# Shaping a nanobody against a Deinococcus AIG2-like protein

The target was a gamma-glutamylcyclotransferase AIG2-like domain-containing protein from Deinococcus, possibly just one domain of it.

Target sequence: MMDLPAYVFVYGTLKPGYRNYPVALKAGPHDVVGRATLKGFTMFGLSPEFYPGITEGDGVIEGVVLKYHDMDTALPILDELEELHLDPPGYRRDVLTVHLEDGSLLDCIVYIYIRQSRLQQAGIYSIPTGVWQED

The binder was a 119-residue nanobody, numbered here sequentially rather than by an antibody scheme.

Starting sequence: QVKLQESGGGLVQPGESLTLSCAVSVRGSSIFLMGWYRQAPGKQREMVASIFRGGTTNYLDSVKGRFTVSRDNTKNTVKLQMNSLKPEDTAIYYCNADIKEGHIFTEYWGQGTQVTVSS

Computed backbone of the complex, before any changes:
């Protein structure tokens, strides 16, 4: 019951106002806690897929924390979106500490990119700001 | 081209049952979410039931225990078993599907099928 936090840190297309936020809504009711940062990761984008990934590194990732009212229901849906079930998997799930804007720390579910076969292909571009934008 | 074909609507008496069915013409098992919405005259369209590829279901509160959604991922069909129908269930019922390609989701709708529960 308390194995995973009710919080998820989203940094890409699932951010409120971004193209896949409707999927986050369909995964279940949640609160938008606010903006946060994750340290120790580097962001990149995938072309022509047009979504980001993060891997361990020296950077800072900007994102938003969502608090799901029922994470047990939401989690399988978020995992499916992030393709944890595929071979090779798209992302792994981890629990990491993020920094909220008020300086407080929060343990959040974070999806970390792991599809190594894709990373060996063209169309990987660095996002040194750590901020995904779709304009 | 993705097409949604609905069947099973009709006119029934209160307390009776209907089964709605929808077939989604798409290649492969790329359908992330399937479900049913309804719209009564003068009201907004509302979600009735949905089922994700992995089997997680959601229901409108007023239909819980009476309606059951199921899907066949091999045939890309979704069904809605509607038991203990009430006059307030009268509406046009629409099949809905979200098709996922990578991280791109596209939503498709059926034409709708009328369900009428006589008073």
């Amino acid at each position: 019951m308390m194995d995973l936090p009710a919080y998820v840190f989203v940094y890409g297309t699932l951010k409120p106002g971004y193209r896949n936020y409707p999927v986050a809504l369909k995964a279940g009711p949640h609160d938008v806690v606010g903006r946060a940062t994750l340290k120790g990761f580097t962001m990149f984008g995938l072309s022509p897929e047009f979504y980001p990934g993060i891997t361990e590194g020296d950077g800072v990732i900007e994102g938003v924390v969502l608090k799901y009212h029922d994470m047990d229901t939401a989690l399988p849906i978020l995992d499916e979106l992030e393709e944890l079930h595929l071979d090779p998997p798209g992302y792994r799930r981890d629990v990491l500490t993020v920094h909220l804007e008020d300086g407080s720390l929060l343990d959040c579910i974070v999806y970390i990119y792991i599809r190594q076969s894709r990373l060996q292909q063209a169309g990987i571009y660095s996002i040194p700001t750590g901020v995904w934008q779709e304009d | 081209q993705v097409k949604l074909q609905e069947s099973g609507g009709g006119l029934v008496q209160p307390g009776e049952s209907l089964t709605l069915s929808c077939a989604v013409s798409v290649r492969g098992s790329s359908i992330f979410l399937m479900g049913w919405y309804r719209q009564a005259p003068g009201k907004q369209r509302e979600m009735v039931a949905s089922i994700f590829r992995g089997g997680t279901t959601n229901y409108l509160d007023s239909v819980k225990g009476r309606f059951t959604v199921s899907r066949d991922n091999t045939k890309n069909t979704v069904k809605l078993q509607m038991n203990s129908l009430k006059p307030e269930d009268t509406a046009i019922y629409y099949c809905n599907a979200d098709i996922k390609e990578g991280h791109i989701f596209t939503e498709y709708w059926g034409q709708g099928t009328q369900v009428t529960v006589s008073s």

The target's site included helical residues (Val23, Lys26, Ile77 and Glu80 to Glu82), loop residues such as Asn20 and Glu83, and the strand residues Tyr51 and Tyr91. All structures and binding effects described here were computed, not measured. The starting nanobody had no reliable docked position. A script chose the swaps, and each candidate was built on the running best and compared with it.

## Lys26 and the acidic patch

Predicted affinity following D98L, in CDR3, turned out higher. The nanobody now adopted a defined pose, with Leu98 against the target's Lys26, perhaps using the greasy stem of that lysine. With no earlier pose to compare, the cause was uncertain. This candidate became the running best.

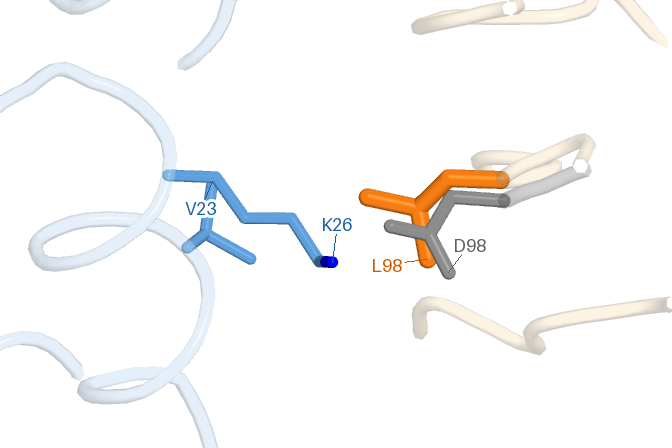
D98L near the target's Val23 and Lys26, with the old side chain gray, the new one orange and target residues blue. Each close-up shows one of several predicted models, with close polar atoms joined by dashes; the text goes by what most predictions agree on, which may be fewer bonds.

The R53S and K100R variant showed improved binding in the model. In CDR2, Ser53 replaced arginine's packing and salt bridge to the target's Glu80 with a hydrogen bond, and the binder's Gly54 backbone bonded to Glu80 too. In CDR3, Arg100 kept lysine's salt bridge to the target's Glu83 and added hydrogen bonds to the backbone of Glu80 and Leu81, as arginine's many donors allow. The binder's Phe52 also gained contact with the target's Lys26. Both swaps were kept, with the credit undivided.

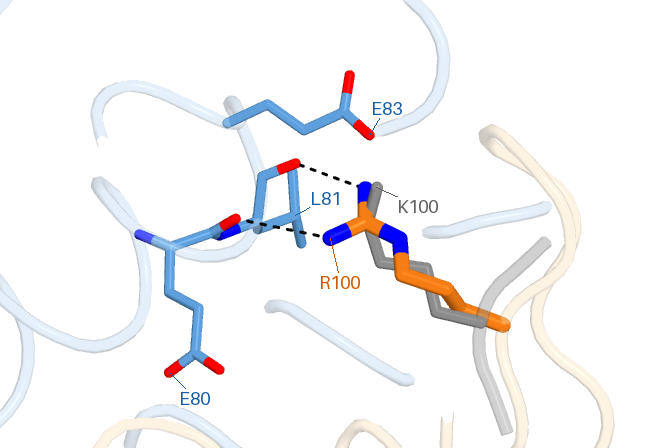
K100R beside the target's Glu80, Leu81 and Glu83.

## The hydrophobic surface and its edges

My read on F32K with H103A: probably a large loss in predicted affinity. Phe32, in CDR1, had covered the target's Val23, Ile77, Glu80 and Leu81, while His103, in CDR3, had rested on its Tyr51. The candidate no longer docked convincingly. Either a charge on that largely hydrophobic surface or the missing ring at 103 could have been responsible, and both swaps were dropped.

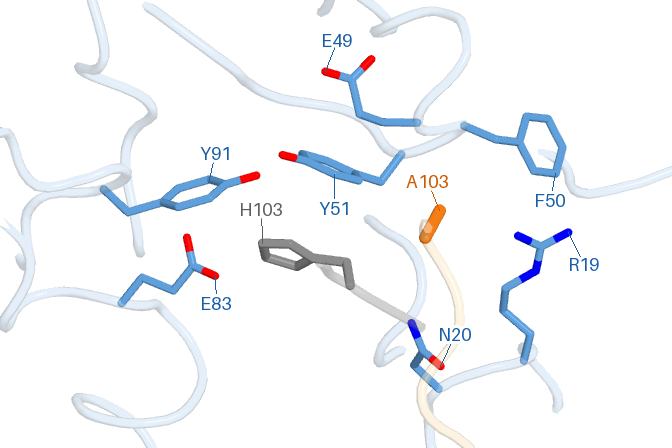
H103A with the target's Asn20, Tyr51, Glu83 and Tyr91.

Computed affinity after the reversal L98D came out lower. Asp98 formed a salt bridge with the target's Lys26, but leucine's packing, by then on the target's Val23, disappeared, as did a hydrogen bond from the binder's Tyr37 to Lys26. In this setting the charge pair apparently did not repay those losses, so Leu98 stayed.

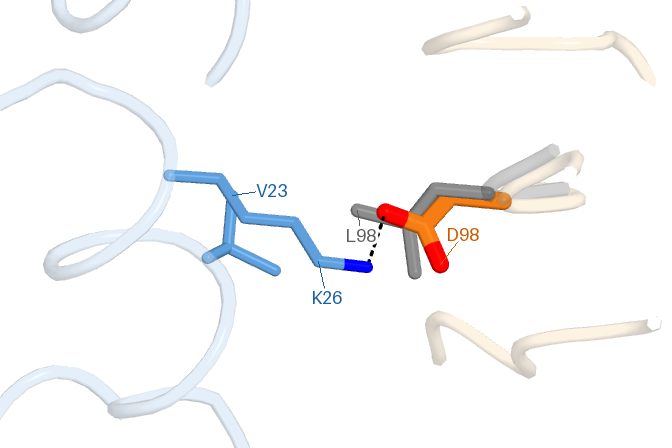
L98D beside the target's Val23 and Lys26.

The T56N, L98D and I99L variant showed reduced predicted binding. Thr56, in CDR2, had packed against the target's Ile77, whereas the more polar Asn56 only grazed Pro76. Asp98 again paired with the target's Lys26 as the binder's Tyr37 bond vanished, and Arg100 lost its packing on the target's Glu83. Position 99 made no lasting contact either way. Nothing was carried forward.

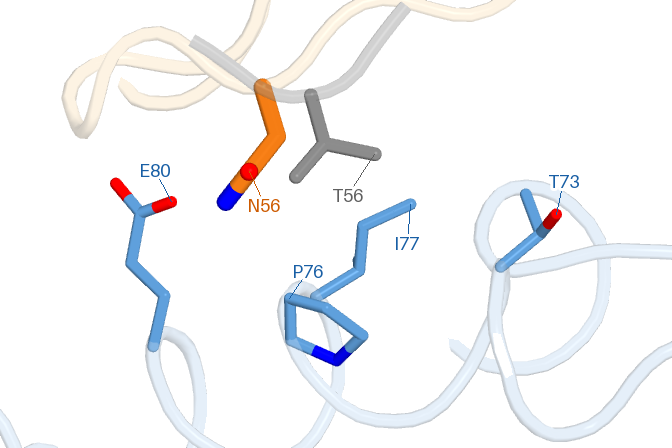
T56N near the target's Thr73, Pro76, Ile77 and Glu80.

For L33V, I99L and H103Y together, my read was a probable gain in modelled affinity. Val33, in CDR1, met the target's Lys26 as leucine had, and Leu99 still lacked a steady contact. Tyr103 retained histidine's contacts with the target's Asn20 and Tyr51, extended its packing to Leu81 and Glu83, and hydrogen-bonded to the Leu81 backbone, though the binder's Phe105 lost touch with Leu81. Tyrosine's longer reach was a plausible explanation, but it was not isolated. All three swaps joined the running best.

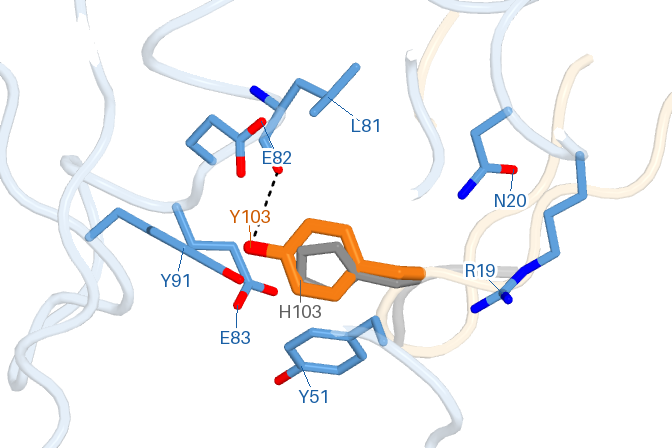
H103Y among the target's Asn20, Tyr51, Leu81 and Glu83.

Predicted affinity following F32Y, F52M and G54R turned out far lower, and no dependable pose remained. These swaps added a hydroxyl to the ring over the target's Val23 and Leu81, removed the ring on its Lys26 and Ile77, and put a bulky side chain where the binder's backbone approached Glu80. Any could have spoiled the fit, and none was kept.

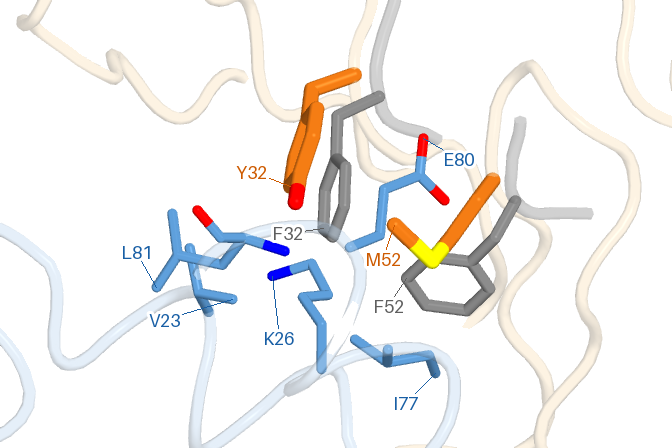
F32Y and F52M with the target's Val23, Lys26, Ile77, Glu80 and Leu81.

The F52S, Y103N and F105H variant showed sharply reduced binding in the prediction, again without a credible pose. Each swap made an aromatic contact smaller or more polar, including that of the binder's Phe105 on the target's Asn20 and Val23. Lost hydrophobic packing was a likely cause, and the candidate was discarded.

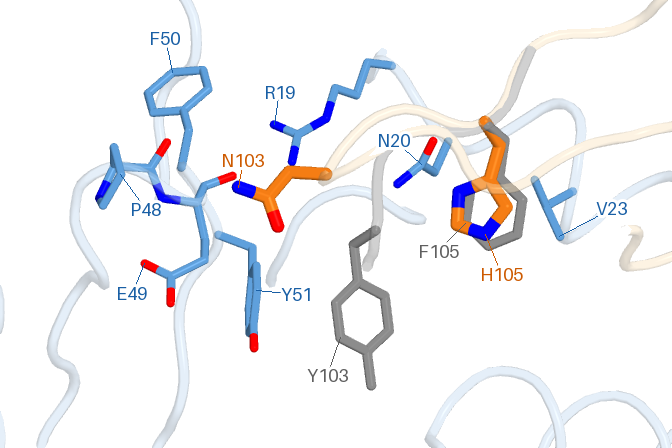
Y103N and F105H, laid onto the earlier design's pose, near the target's Asn20, Val23 and Tyr51.

## Around Val23, Lys26 and Ile77

My read on N58V with L98D: probably a gain in computed affinity. In CDR2, Val58 only brushed the target's Thr73 and Ile77, as asparagine had, and no longer reached Lys26. Asp98 kept leucine's packing on Lys26 and added a salt bridge. The binder's Tyr37 bond was lost again, while Tyr103 gained a hydrogen bond to the target's Glu82 backbone. Since L98D alone had hurt earlier, its value may have depended on Val58 or the intervening swaps, and the contacts did not settle this. Both swaps entered the running best.

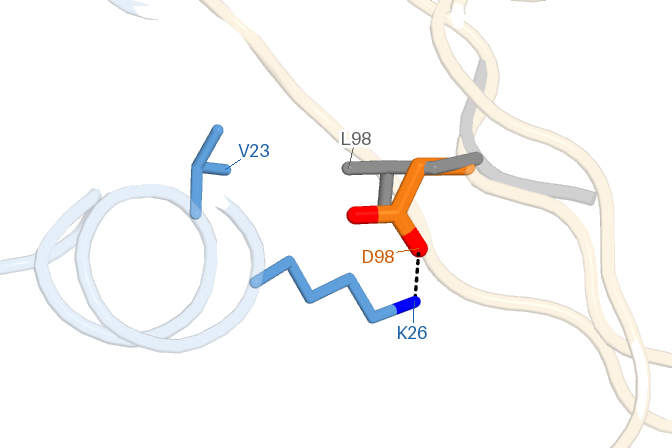
L98D with the target's Val23 and Lys26.

Modelled affinity following F105Q turned out far lower. Phe105 had lain across the target's Asn20 and Val23, and with glutamine the nanobody found no convincing position. This single swap suggested that a flexible amide could not replace the flat, hydrophobic ring. Phe105 stayed.

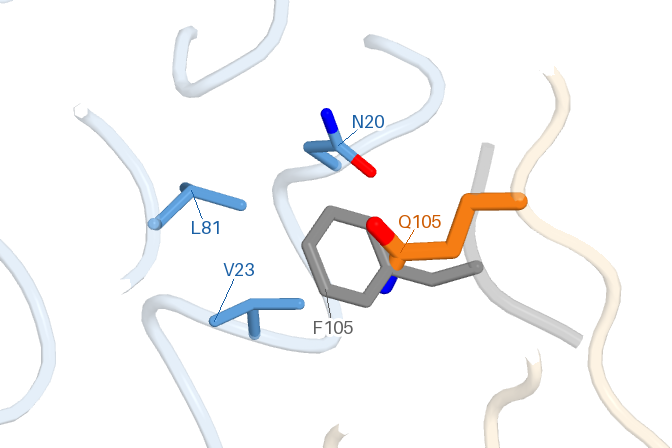
F105Q near the target's Asn20, Val23 and Leu81.

The F32L and D98T variant showed greatly reduced predicted binding. Leu32 still touched the target's Glu80 and Leu81 but missed Val23, and neutral Thr98 gave up the salt bridge, scarcely reaching Lys26. The binder's Tyr103 also lost its bond to the target's Glu83. A restored bond from Tyr37 to Lys26 and packing of Phe105 on Leu81 evidently did not compensate, and both swaps were dropped.

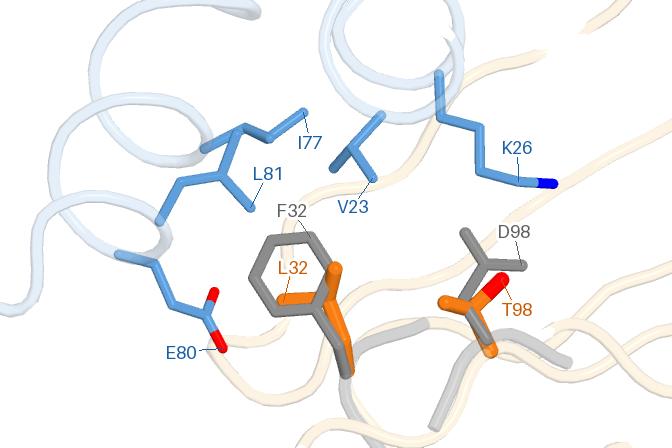
F32L and D98T with the target's Val23, Lys26, Glu80 and Leu81.

## The Asn20 and Tyr51 side

I read Y103P with F105N as a probable large loss in predicted affinity. Tyr103 had spanned the target's Tyr51, Leu81, Glu82, Glu83 and Tyr91, whereas Pro103 touched only Glu49 and Tyr51. Proline also lacks a backbone NH, and the backbone bond to the target's Asn20 disappeared. Asn105 hydrogen-bonded to Asn20 and still met Val23, but that seemed a poor exchange for the rings. Neither swap was kept.

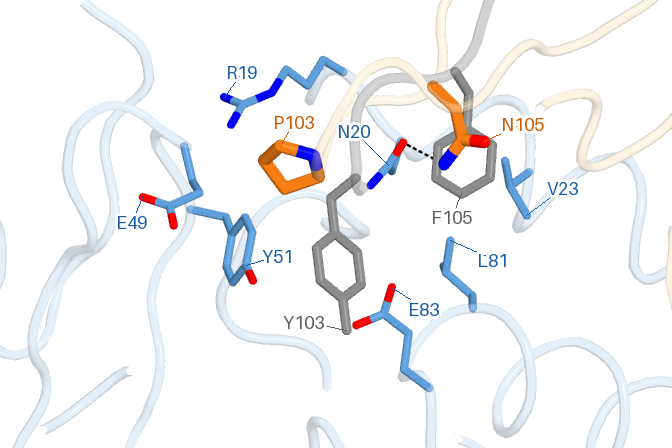
Y103P and F105N near the target's Asn20, Val23, Glu49 and Tyr51.

## CDR2 against Ile77 and Glu80

Computed affinity following F52W turned out lower. Trp52 kept phenylalanine's contacts with the target's Lys26 and Ile77 and added Val23 and Ala27, so the contacts alone did not explain the decline. The larger ring may have fitted awkwardly. Phe52 stayed.

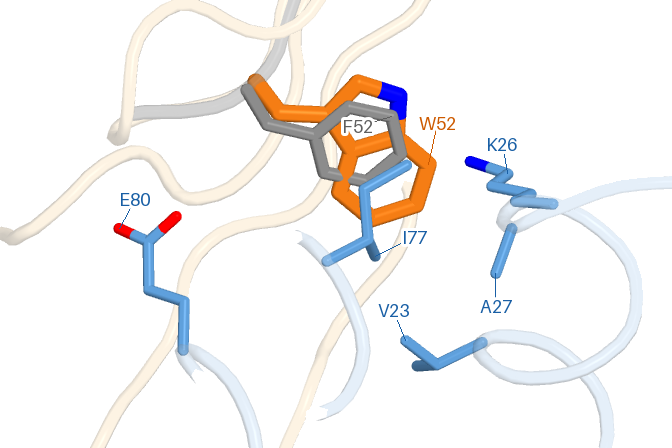
F52W beside the target's Val23, Lys26, Ala27 and Ile77.

The F52E and G54R variant showed much weaker binding in the model. Glu52 still touched the target's Ile77, but left Lys26 and brought a negative charge close to Glu80. Arg54 packed against the target's Glu80 and His85 without a salt bridge, and glycine's backbone hydrogen bond was gone. Repulsion and the lost bond were both plausible costs, and the swaps were dropped.

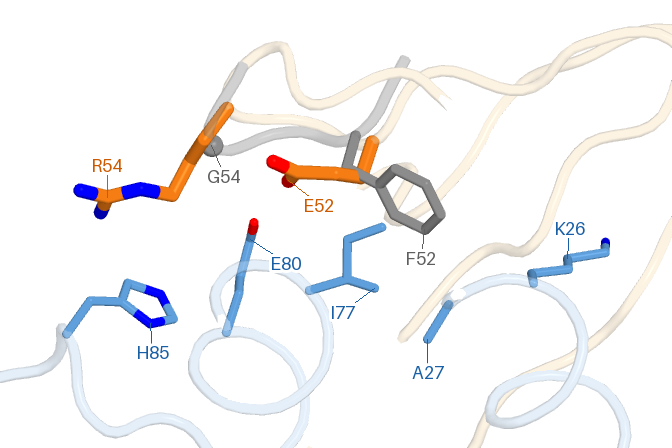
F52E and G54R with the target's Lys26, Ile77, Glu80 and His85.

## CDR3 against Tyr51 and Leu81

My read on Y103W: probably no real difference in predicted affinity. Trp103 kept the backbone bond to the target's Asn20 and the packing on Tyr51, Leu81, Glu82 and Tyr91. It lost the bond to the Glu82 backbone and all contact with Glu83, while the binder's Phe105 regained the target's Leu81. Broad aromatic coverage therefore seemed to matter more than those particular bonds. Tyr103 was retained.

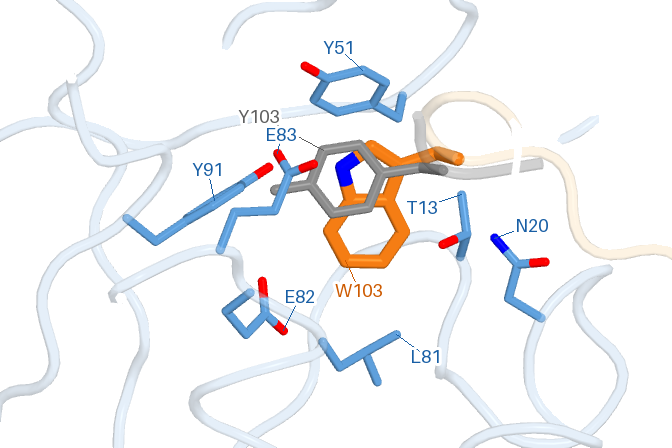
Y103W among the target's Asn20, Tyr51, Leu81, Glu82 and Tyr91.

Predicted affinity following Y103S and F105Y turned out far lower. Ser103 kept the target's Asn20 and Tyr51 and hydrogen-bonded to Arg19 and the Glu49 backbone, but abandoned Leu81 through Glu83 and Tyr91. Tyr105 preserved phenylalanine's contacts and added Leu81, which the binder's Arg100 no longer packed against. The shrunken side chain at 103 was the likelier cause, though untested alone. Neither swap was kept.

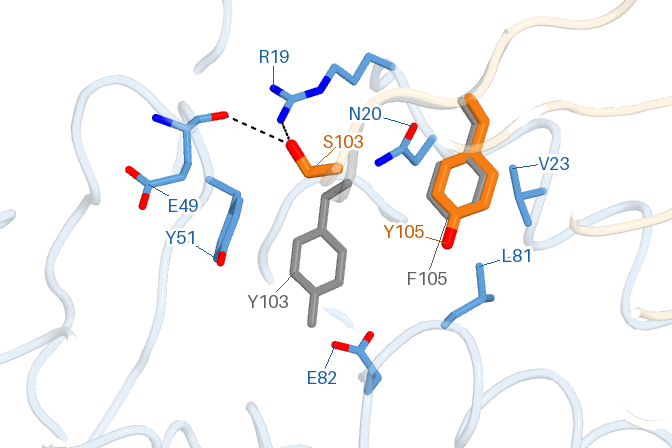
Y103S and F105Y near the target's Arg19, Asn20, Val23, Tyr51 and Leu81.

## What this target wanted from a binder

The best design overall was the candidate made by N58V and L98D. Relative to the start, it carried L33V, R53S, N58V, I99L, K100R and H103Y, with Asp98 restored. It had a confidently modelled interface and far better predicted binding.

Final sequence: QVKLQESGGGLVQPGESLTLSCAVSVRGSSIFVMGWYRQAPGKQREMVASIFSGGTTVYLDSVKGRFTVSRDNTKNTVKLQMNSLKPEDTAIYYCNADLREGYIFTEYWGQGTQVTVSS

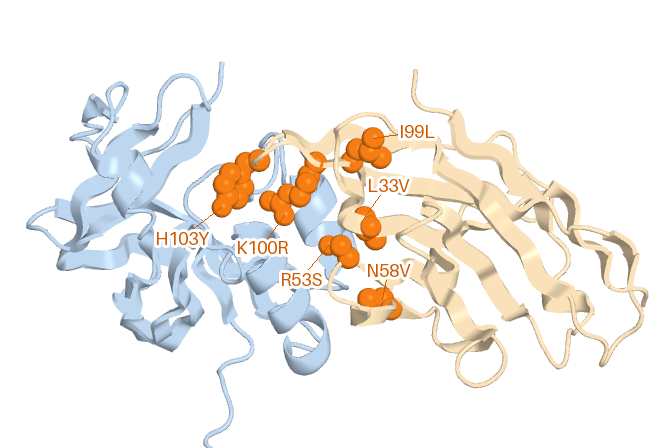
The final complex, with the target pale blue, the binder pale orange and side chains that differ from the start as orange spheres.

The predictions favored aromatic rings across the site: the binder's Phe32 on the target's Val23, Glu80 and Leu81, Phe52 on Lys26 and Ile77, and Phe105 on Asn20 and Val23. Position 103 favored a large ring, tyrosine or tryptophan, reaching Tyr51, Leu81 and Tyr91.

Around these, the predictions favored well-placed polar partners. The binder's small Ser53 and Gly54 hydrogen-bonded to the target's Glu80, Thr56 rested on Ile77, and Arg100 engaged both Glu83 and the nearby backbone. The target's Lys26 received a hydrogen bond from the binder's Asn96 and salt bridges from Glu107 and Asp98, although aspartate's merit at 98 depended on context.

The predictions argued against small or strongly polar replacements for the rings, extra bulk at 52, and negative charge near the target's Glu80. Candidates that altered Phe32 or Gly54 also fared poorly, though those swaps always came with others.